Interviewer: The starting design is an antibody Fv directed at a RidA family protein from Chloroflexota.

Target: MAITLINPPALARPSGFSHGILVTGGRLLFLSGQTASNAEGRIVAPGDLVAQYEQVLRNLQAVVESAGGTMQDIVKMTIFVSNRDDYHAHLKQLGKVHRSFFGIYYPATALFEISRFFQDEALIEIEGLAVIGSDE

Starting design: VH: EVQLVQSGAEVKKPGESLNISCKASGYSFTSSRIAWVRQLPGKGLEWMGIIDPDDSETRYSPSFQGQVTISADKSISTAYLQWRSLKASDSAVYYCARAPKYDFRLYLWGRGTLVTVSS VL: QSVLTQPPSVSGAPGQRVTISCAGSSSNLGDGDLVYWYQQLPGTAPKLLIYGNFVRHSGVPDRFSGSKSGTSASLAITGLQAEDEADYYCQSASFSSDQPSVFGTGTKVTVL

A model of the two together, with the target as the first chain:
């Protein structure tokens, strides 16, 4: 399996994402949307976007690792937030959390503000796609 | 199972060459990087360098630049650590370890290769 | 050049909390640098405990926790157990200059 980042110089330099990710080989893992739910199904840290982002990444980590992969195997993310201005106000802190899980790697990413989540306390939800290097 | 299998212990004399190996199995060798770590007898861990087997991009710690060669052969899923001329001070355990392409965490380790260099 | 300084040893009784410091500089443990922690049991290869300053590796109990502040990092072990007696190493990585990684000097944890 090989992953190649595709960031054409004709496009603006990306910040916090990759324009494209080309994958050769591997097994597809479709990642259901994760909110900041703990093992009991409760949203942790109501009102705290940065803490919820960390929990969402922990939940994605658990799924990817269960499939034999790592966070760097996530190639595509769609980020849904309840308040885009809140997200912008915490970009630095959110970036630090991202770096802790991904290092300097950025999946191909889209971000949208939405009206409501399934659970009222949720501030962020992330769905995605990973490509796992198989044992064969 | 996912593992790194290192070549066996070596007993050498100063001035001899050496090539020790680290064979990856159970995963796609080119999906991650291989780092080499030295541990002198009774001492701590020392970062030697890292290679991306996909394109052979290699980065050395300054202390090891020019002292060893790190290489990989992706056709047989094997990384190498090579000396042209061993010194007695090269006596140590040498570990290979797996790292992701965009991070430096060493999440899978070989069992180590003991190298003894004595006259 | 780059040195991450750890205390040579720390000790604690079973059930207690111990902390292990990892002191660096702005060049090897600055704002954008990441810290990793490893446990090495006697006669064995190291194993990863913590990466990304605070993220636990798969299978690591939550009594192990990492933190980073300024140019220092810390590993905490709560509920200390006999099997925690080992050598512990921090590691840092800088991404901004393609610098290699560096290990700390190591800390022996003794369970009393």
């Amino acid at each position: 399996m090989a992953i190649t980042l595709i960031n054409p110089p004709a496009l603006a330099r990306p910040s916090g994402f990759s324009h494209g990710i080309l994958v050769t080989g591997g097994r597809l893992l479709f990642l259901s949307g994760q909110t900041a739910s703990n093992a009991e199904g409760r949203i942790v840290a109501p009102g705290d976007l940065v803490a919820q982002y960390e929990q969402v990444l922990r939940n994605l980590q658990a799924v990817v690792e269960s499939a034999g992969g790592t966070m760097q195997d996530i190639v595509k993310m769609t980020i849904f937030v309840s308040n885009r201005d809140d997200y912008h106000a915490h970009l630095k802190q959110l970036g630090k959390v991202h770096r802790s899980f991904f290092g300097i790697y950025y999946p191909a990413t889209a971000l949208f503000e939405i009206s409501r989540f399934f659970q009222d306390e949720a501030l962020i939800e992330i769905e995605g796609l990973a490509v796992i290097g198989s044992d064969e | 199972e996912v593992q790194l299998v290192q070549s066996g212990a070596e007993v050498k004399k100063p001035g001899e060459s050496l090539n020790i190996s680290c064979k990856a199995s159970g995963y796609s060798f080119t999906s991650s990087r291989i780092a080499w770590v030295r541990q002198l007898p009774g001492k701590g861990l020392e970062w030697m360098g890292i290679i991306d087997p996909d394109d052979s991009e290699t980065r050395y710690s300054p202390s090891f630049q020019g002292q060893v060669t790190i290489s990989a052969d992706k056709s047989i899923s094997t990384a190498y650590l090579q000396w042209r001329s061993l010194k007695a001070s090269d006596s140590a355990v040498y570990y290979c370890a797996r790292a992701p392409k965009y991070d430096f965490r060493l999440y899978l380790w070989g069992r180590g290769t003991l190298v003894t260099v004595s006259s | 050049q780059s040195v991450l300084t750890q205390p040579p040893s720390v000790s604690g009784a079973p059930g207690q909390r111990v902390t292990i410091s990892c002191a660096g500089s702005s060049s090897n443990l600055g704002d954008g640098d990441l810290v990793y922690w490893y446990q090495q049991l006697p006669g064995t290869a190291p194993k990863l405990l913590i990466y990304g300053n605070f993220v636990r590796h798969s299978g690591v109990p939550d009594r192990f926790s990492g933190s980073k502040s300024g140019t220092s990092a810390s590993l905490a072990i709560t509920g200390l157990q006999a099997e925690d007696e080992a050598d512990y190493y921090c590691q840092s990585a800088s991404f901004s200059s393609d610098q290699p990684s560096v290990f700390g000097t190591g800390t022996k944890v003794t369970v009393l």

How does it sit?

Designer: I'll mark heavy and light chain residues HC and LC, numbered sequentially along each chain; unmarked residues are the target's. HC CDR3 lies against loop residues T70, I104 and Y105 and helical Q72. LC CDR2 meets helical E54, Q61, S100 and F101, while LC CDR1 reaches K96 and R99. All structures and binding effects here are computed, not measured, and may be mistaken.

Interviewer: HC Y102, in CDR3, rests against L5, I104 and Y105 and pairs backbones with I104. Is HC Y102M something I'd regret ordering?

Designer: Probably; predicted binding gets worse, and the variant has no reliable placement. Flexible methionine may not replace a flat ring's support. The starting design remains the parent sequence.

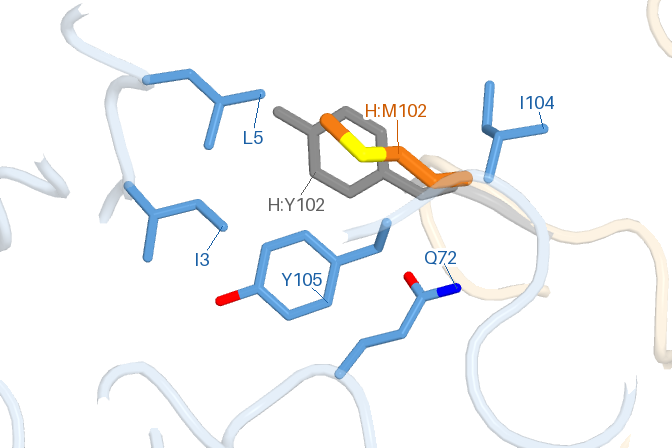
HC Y102M near I104 and Y105, with old side chains gray, new ones orange and target residues blue. The close-ups each come from a single predicted structure, whose polar contacts are dashed; the discussion ignores those that don't recur across predictions.

Interviewer: LC S58, in CDR2, only grazes E65. True or false: LC S58Y changes binding very little.

Designer: False; predicted binding improves. Tyrosine lies along A62, E65 and S66, hydrogen bonding to S66 and, through its backbone, to E65. Fuller contact with this helix probably helps. The mutation joins the parent sequence.

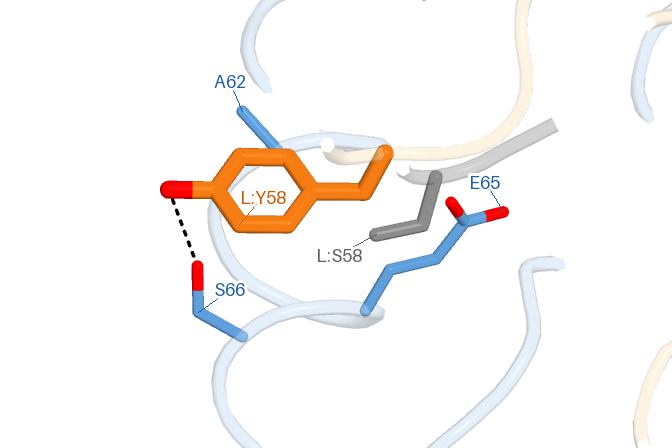
LC S58Y beside A62, E65 and S66.

Interviewer: Now combine HC P100L with LC V55A, Y58F and F95G. HC P100 touches Q72, LC V55 touches S100 and F101, LC Y58 lines that helix, and LC F95 meets I104. Could these cost the binder some grip?

Designer: Yes, the modelled grip loosens greatly, with no dependable pose. Shrinking LC V55 and F95 may remove useful nonpolar surface, but no mutation can be singled out. None is kept.

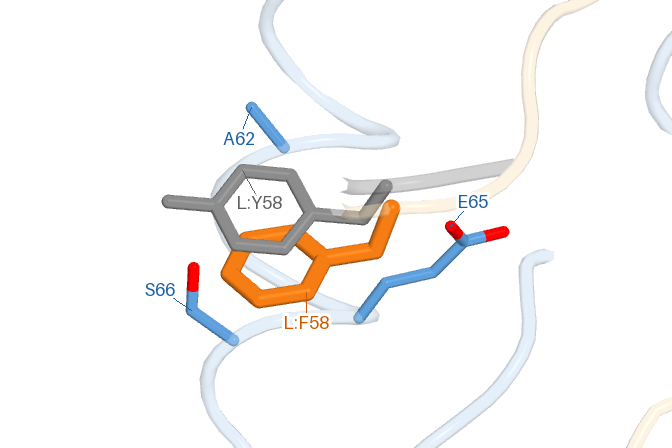
LC Y58F overlaid on the parent's pose, near A62, E65 and S66.

Interviewer: Take HC P100L, in CDR3 against Q72, with LC H57P, in CDR2 and skimming Q61 and E65. Would I regret that pair?

Designer: No, it improves predicted binding. Leucine reaches T70 as well as Q72, and HC Y102 gains contact with Q72. The new proline remains peripheral. Better filling near T70 is a plausible reason, though the pair shares the credit. Both carry forward.

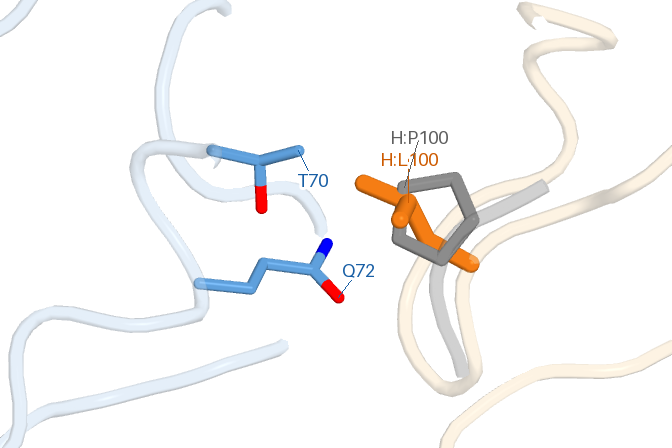
HC P100L beside T70 and Q72.

Interviewer: LC G52, in CDR2, hydrogen bonds through its backbone to S100. True or false: LC G52N makes little difference.

Designer: False; computed binding deteriorates sharply. Asparagine keeps that bond and adds contact with S100, while LC F95 loses R99. Those contacts hardly explain the drop. Perhaps the loop needs glycine's small size or backbone freedom, so glycine stays.

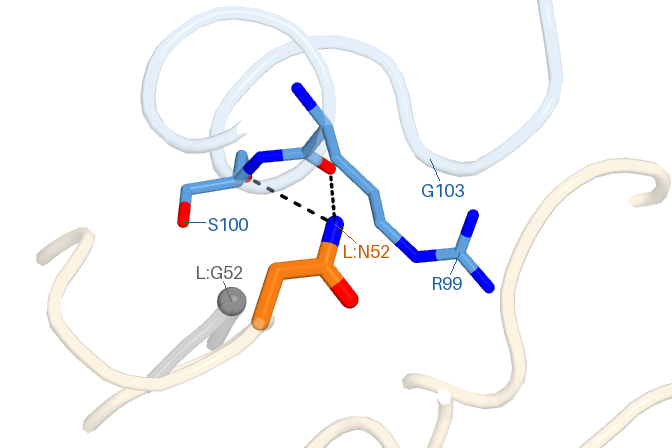
LC G52N among R99, S100 and G103.

Interviewer: What about LC G52Y with LC R56P? The glycine bonds to S100; the arginine sits near like-charged R58 and bonds through its backbone to Q61. Could the grip suffer?

Designer: Yes, it is predicted to loosen severely, and no convincing pose emerges. Tyrosine may crowd the helix, and proline, lacking a backbone NH, may distort the loop. Either could outweigh removing the charge repulsion. Both are dropped.

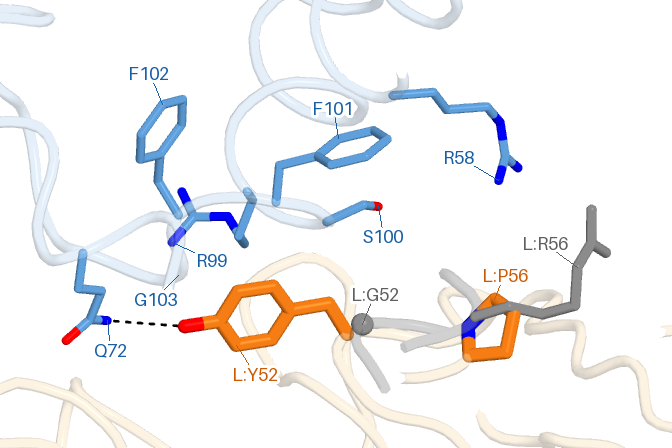
LC G52Y and R56P near R58, S100 and F101.

Interviewer: HC Y102 now touches L5, Q72, I104 and Y105. Is HC Y102H an order I'd regret?

Designer: Probably; expected binding is worse. Histidine preserves the backbone bonds to Q72 and I104 but misses L5. A smaller, more polar ring may cover this partly nonpolar patch less well. Tyrosine stays.

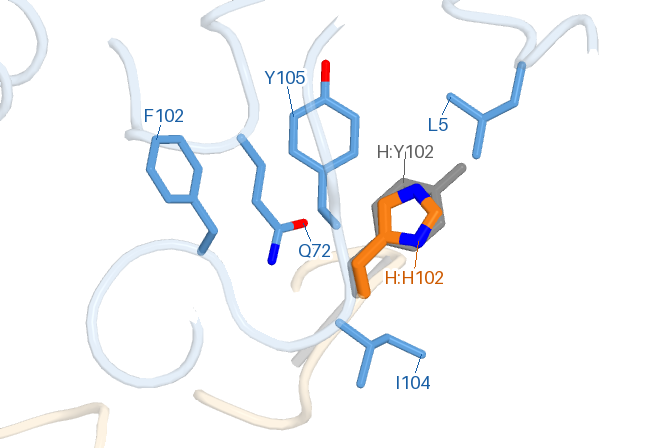
HC Y102H near L5, Q72, I104 and Y105.

Interviewer: HC L100 rests against T70 and Q72. True or false: HC L100D leaves binding much as it is.

Designer: False; predicted binding falls steeply. Aspartate touches Q72 but loses T70, and HC Y102 loses its backbone bond to Q72. A short, charged group probably fills the site poorly and is costly to take out of water. The parent sequence stands.

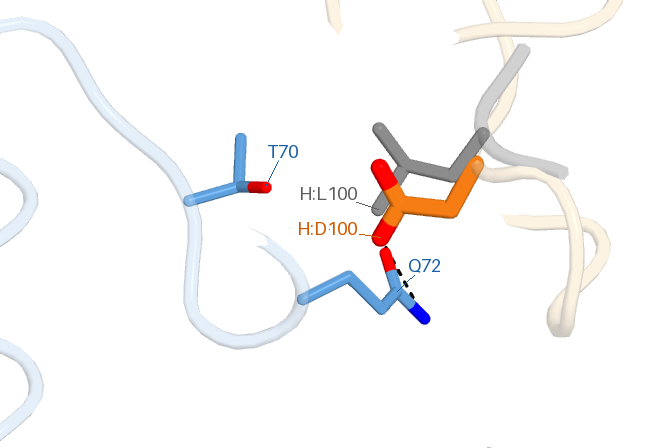
HC L100D beside T70 and Q72.

Interviewer: Back to HC Y102, against L5, Q72, I104 and Y105. Could HC Y102E weaken the grip?

Designer: Yes, drastically, in the prediction. Glutamate retains I104 and Y105, including the backbone pairing, but loses L5 and Q72. Together with methionine and histidine, this suggests a preference for a large, uncharged ring. We keep tyrosine.

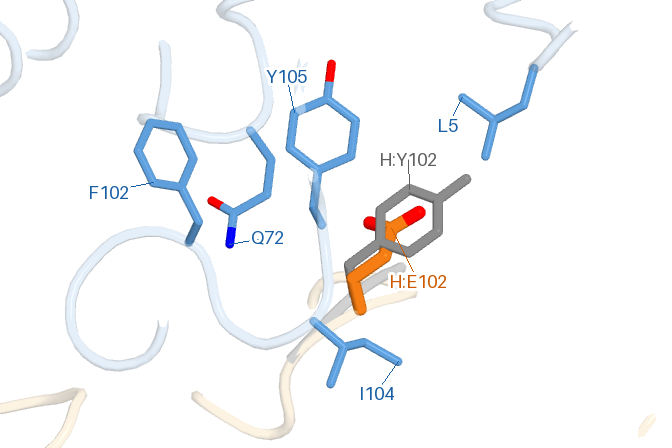
HC Y102E near L5, Q72, I104 and Y105.

Interviewer: LC Y58 touches A62 and E65, with a backbone bond to E65. Would I regret LC Y58N?

Designer: Not really; predicted binding is about the same. Asparagine loses A62 but holds both the contact and the bond with E65, so the ring seems dispensable. With no clear gain, the parent sequence is unchanged.

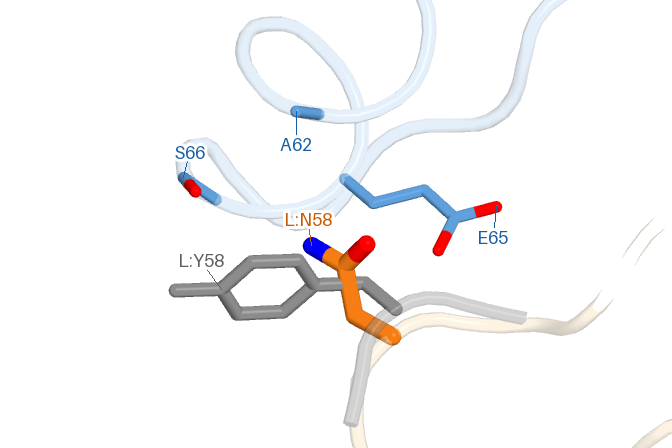
LC Y58N beside A62, E65 and S66.

Interviewer: HC L100 still lies against T70 and Q72. True or false: HC L100Y has little effect on binding.

Designer: False; modelled binding improves. Tyrosine keeps both, reaches F102, and hydrogen bonds to the backbones of Q72 and F102. HC S31 and K101 gain backbone bonds to Q72, and HC D103 meets G103, although HC Y102 gives up L5 and its Q72 bond. The ring probably fills the space while its hydroxyl satisfies backbone groups. This becomes the parent sequence.

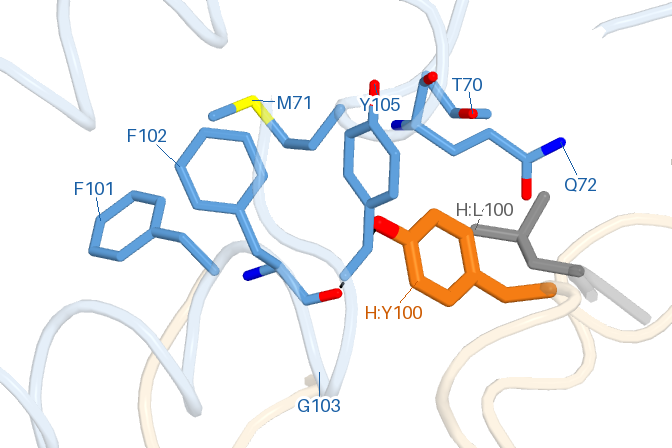
HC L100Y among T70, M71, Q72 and F102.

Interviewer: In this parent, LC Y58 touches E65 and S66 and keeps its backbone bond to E65. Could LC Y58N cost grip here?

Designer: No, the predicted grip stays about as before. Asparagine holds E65 and bonds to the backbone of A62, while LC Y51 loses its bond to E65. The changes may offset each other. Tyrosine remains.

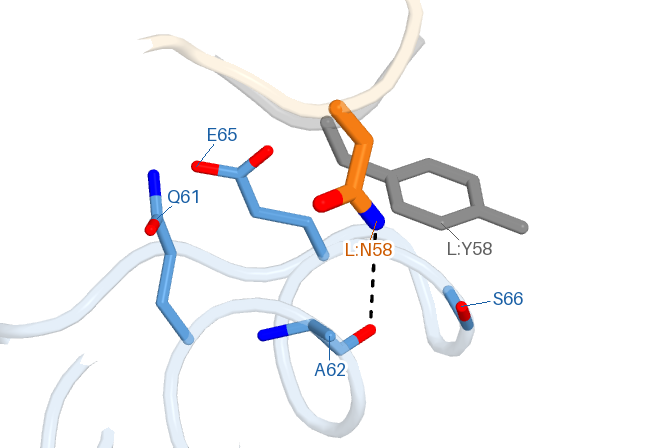
LC Y58N near Q61, A62, E65 and S66.

Interviewer: Consider HC G26Y, Y100N and Y102F with LC Y58W. HC G26, in CDR1, brushes the target's C-terminal tail. HC Y100 contacts T70, Q72 and F102; HC Y102 contacts Q72, I104 and Y105; LC Y58 contacts E65 and S66. Would I regret this variant?

Designer: Probably; computed binding worsens. HC Y26 stays peripheral, HC F102 preserves the old contacts, and LC W58 holds E65. But HC N100 reaches only Q72, and the contacts from HC S31, K101 and D103 disappear. I suspect HC Y100N, though it isn't isolated. Nothing carries forward.

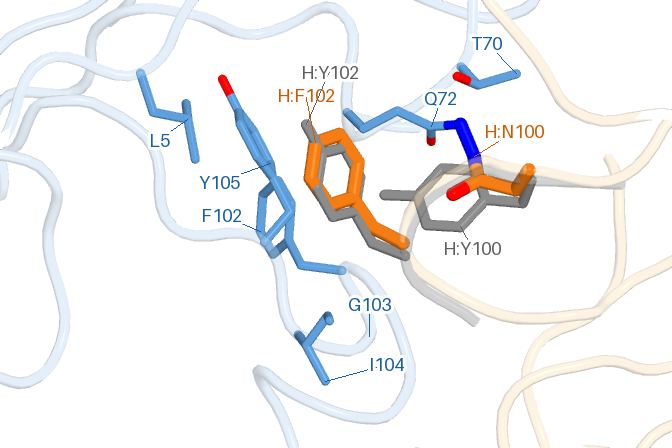
HC Y102F and Y100N near T70, Q72, I104 and Y105.

Interviewer: Next come HC G26R and Y27F with LC G32A and Y51H. The HC pair skims the tail, and LC G32, in CDR1, grazes R99. Framework residue LC Y51 bonds to Q61 and E65 and touches F101. True or false: binding hardly changes.

Designer: False; predicted binding improves. LC H51 keeps Q61 and F101, trading E65 for a bond to the backbone of S100. LC A32 makes a backbone bond to R99, while LC R56 loses its bond to Q61. The HC pair stays marginal. A closer fit around R99 and S100 may explain the gain, but credit belongs to the set. All enter the parent sequence.

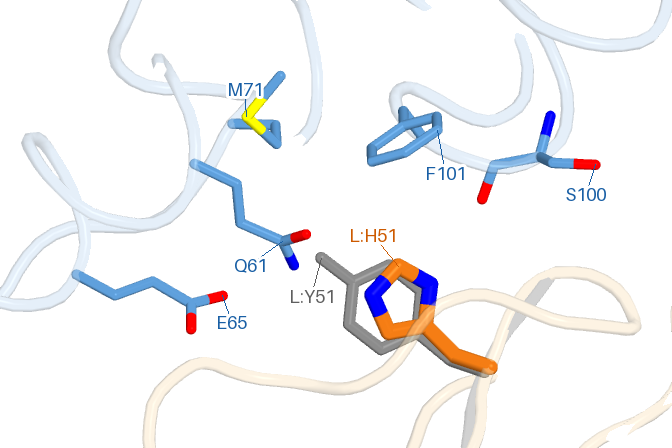
LC Y51H near Q61, E65, S100 and F101.

Interviewer: Now HC R105G with LC H51Y, V55I and Y58S. HC R105, in CDR3, bonds to the backbone of F101. LC H51 contacts Q61, S100 and F101, LC V55 touches S100 and F101, and LC Y58 touches A62 and E65. Could the grip slip?

Designer: Yes, the expected grip loosens. HC G105 has no lasting contact, and LC Y51 retains only Q61. LC I55 keeps valine's partners, and LC S58 still holds E65. HC Y100 loses M71 and its bond to Q72. Lost bonds to the target's backbone may outweigh gains elsewhere, including a salt bridge from LC D31 to K96. The variant is set aside.

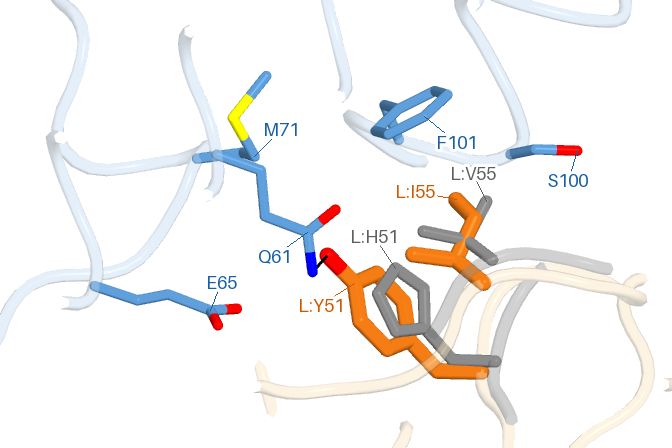
LC H51Y and V55I near Q61, S100 and F101.

Interviewer: HC S28, in CDR1, now scarcely meets M1, and LC G52 still bonds to S100. Would I regret HC S28A with LC G52Y?

Designer: Probably; predicted binding is far worse, without a trustworthy pose. Crowding by tyrosine is the likelier cause, since asparagine alone also fares badly there, though the alanine may contribute. Neither is kept.

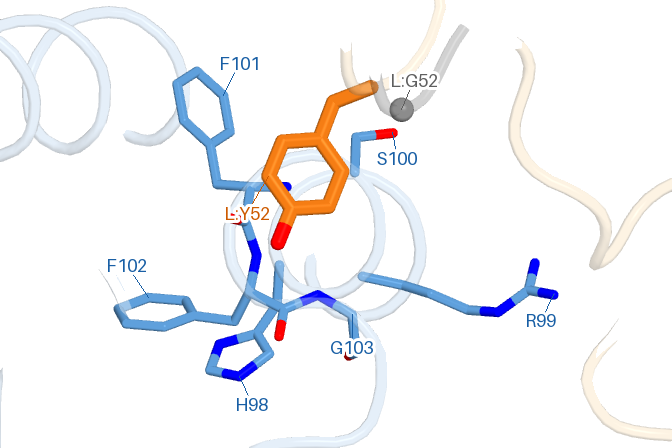
LC G52Y overlaid on the parent's pose, near R99, S100 and F101.

Interviewer: Take HC Y100E with LC L34F, N53P and R56K. HC Y100 contacts T70, M71, Q72 and F102. LC L34 leans on R99, LC N53 brushes S100, and LC R56 sits near R58. True or false: binding changes very little.

Designer: False; modelled binding deteriorates greatly, and the placement is uncertain. Glutamate may repeat aspartate's difficulty at HC 100, and proline may disturb LC CDR2, but their effects can't be separated. The parent sequence stands.

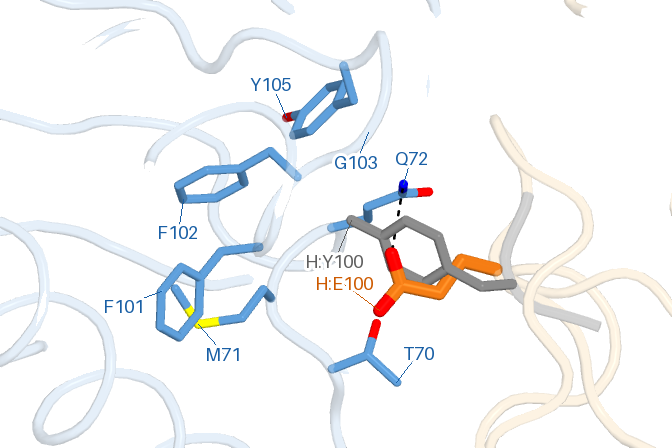
HC Y100E among T70, M71, Q72 and F102.

Interviewer: Which design comes out best overall?

Designer: The one carrying HC G26R, Y27F and P100Y with LC G32A, Y51H, H57P and S58Y. Its predicted binding is far better than the start's, with a confidently modelled interface.

Final design: VH: EVQLVQSGAEVKKPGESLNISCKASRFSFTSSRIAWVRQLPGKGLEWMGIIDPDDSETRYSPSFQGQVTISADKSISTAYLQWRSLKASDSAVYYCARAYKYDFRLYLWGRGTLVTVSS VL: QSVLTQPPSVSGAPGQRVTISCAGSSSNLGDADLVYWYQQLPGTAPKLLIHGNFVRPYGVPDRFSGSKSGTSASLAITGLQAEDEADYYCQSASFSSDQPSVFGTGTKVTVL

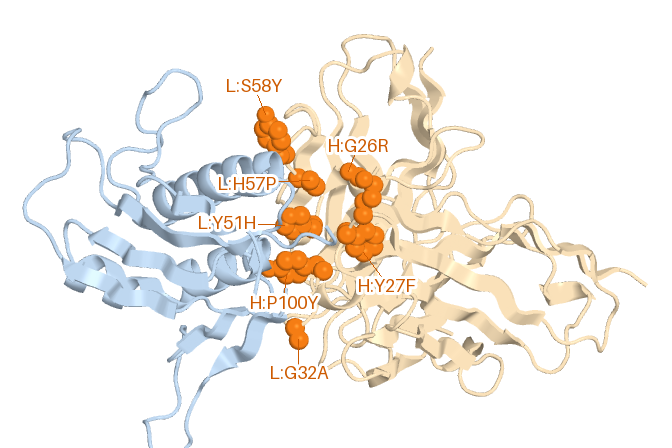
The final complex, target pale blue and binder pale orange, with side chains that differ from the start as orange spheres.

Interviewer: So what does this target want from a binder?

Designer: The predictions favor large, uncharged rings in HC CDR3. HC Y100 covers T70, M71, Q72 and F102 while bonding to the target's backbone, and HC Y102 lies against Q72, I104 and Y105.

Along the helices, they favor glycine at LC 52, beside S100. The best design also has nonpolar LC F54 and V55 against F101, and LC H51 and HC R105 bonding to the target's backbone, though none of these is tested alone. LC 58 is more forgiving, with tyrosine or asparagine serving against E65.

They argue against acidic residues at HC 100 or 102, methionine or histidine at HC 102, and larger side chains at LC 52, even one that adds a hydrogen bond.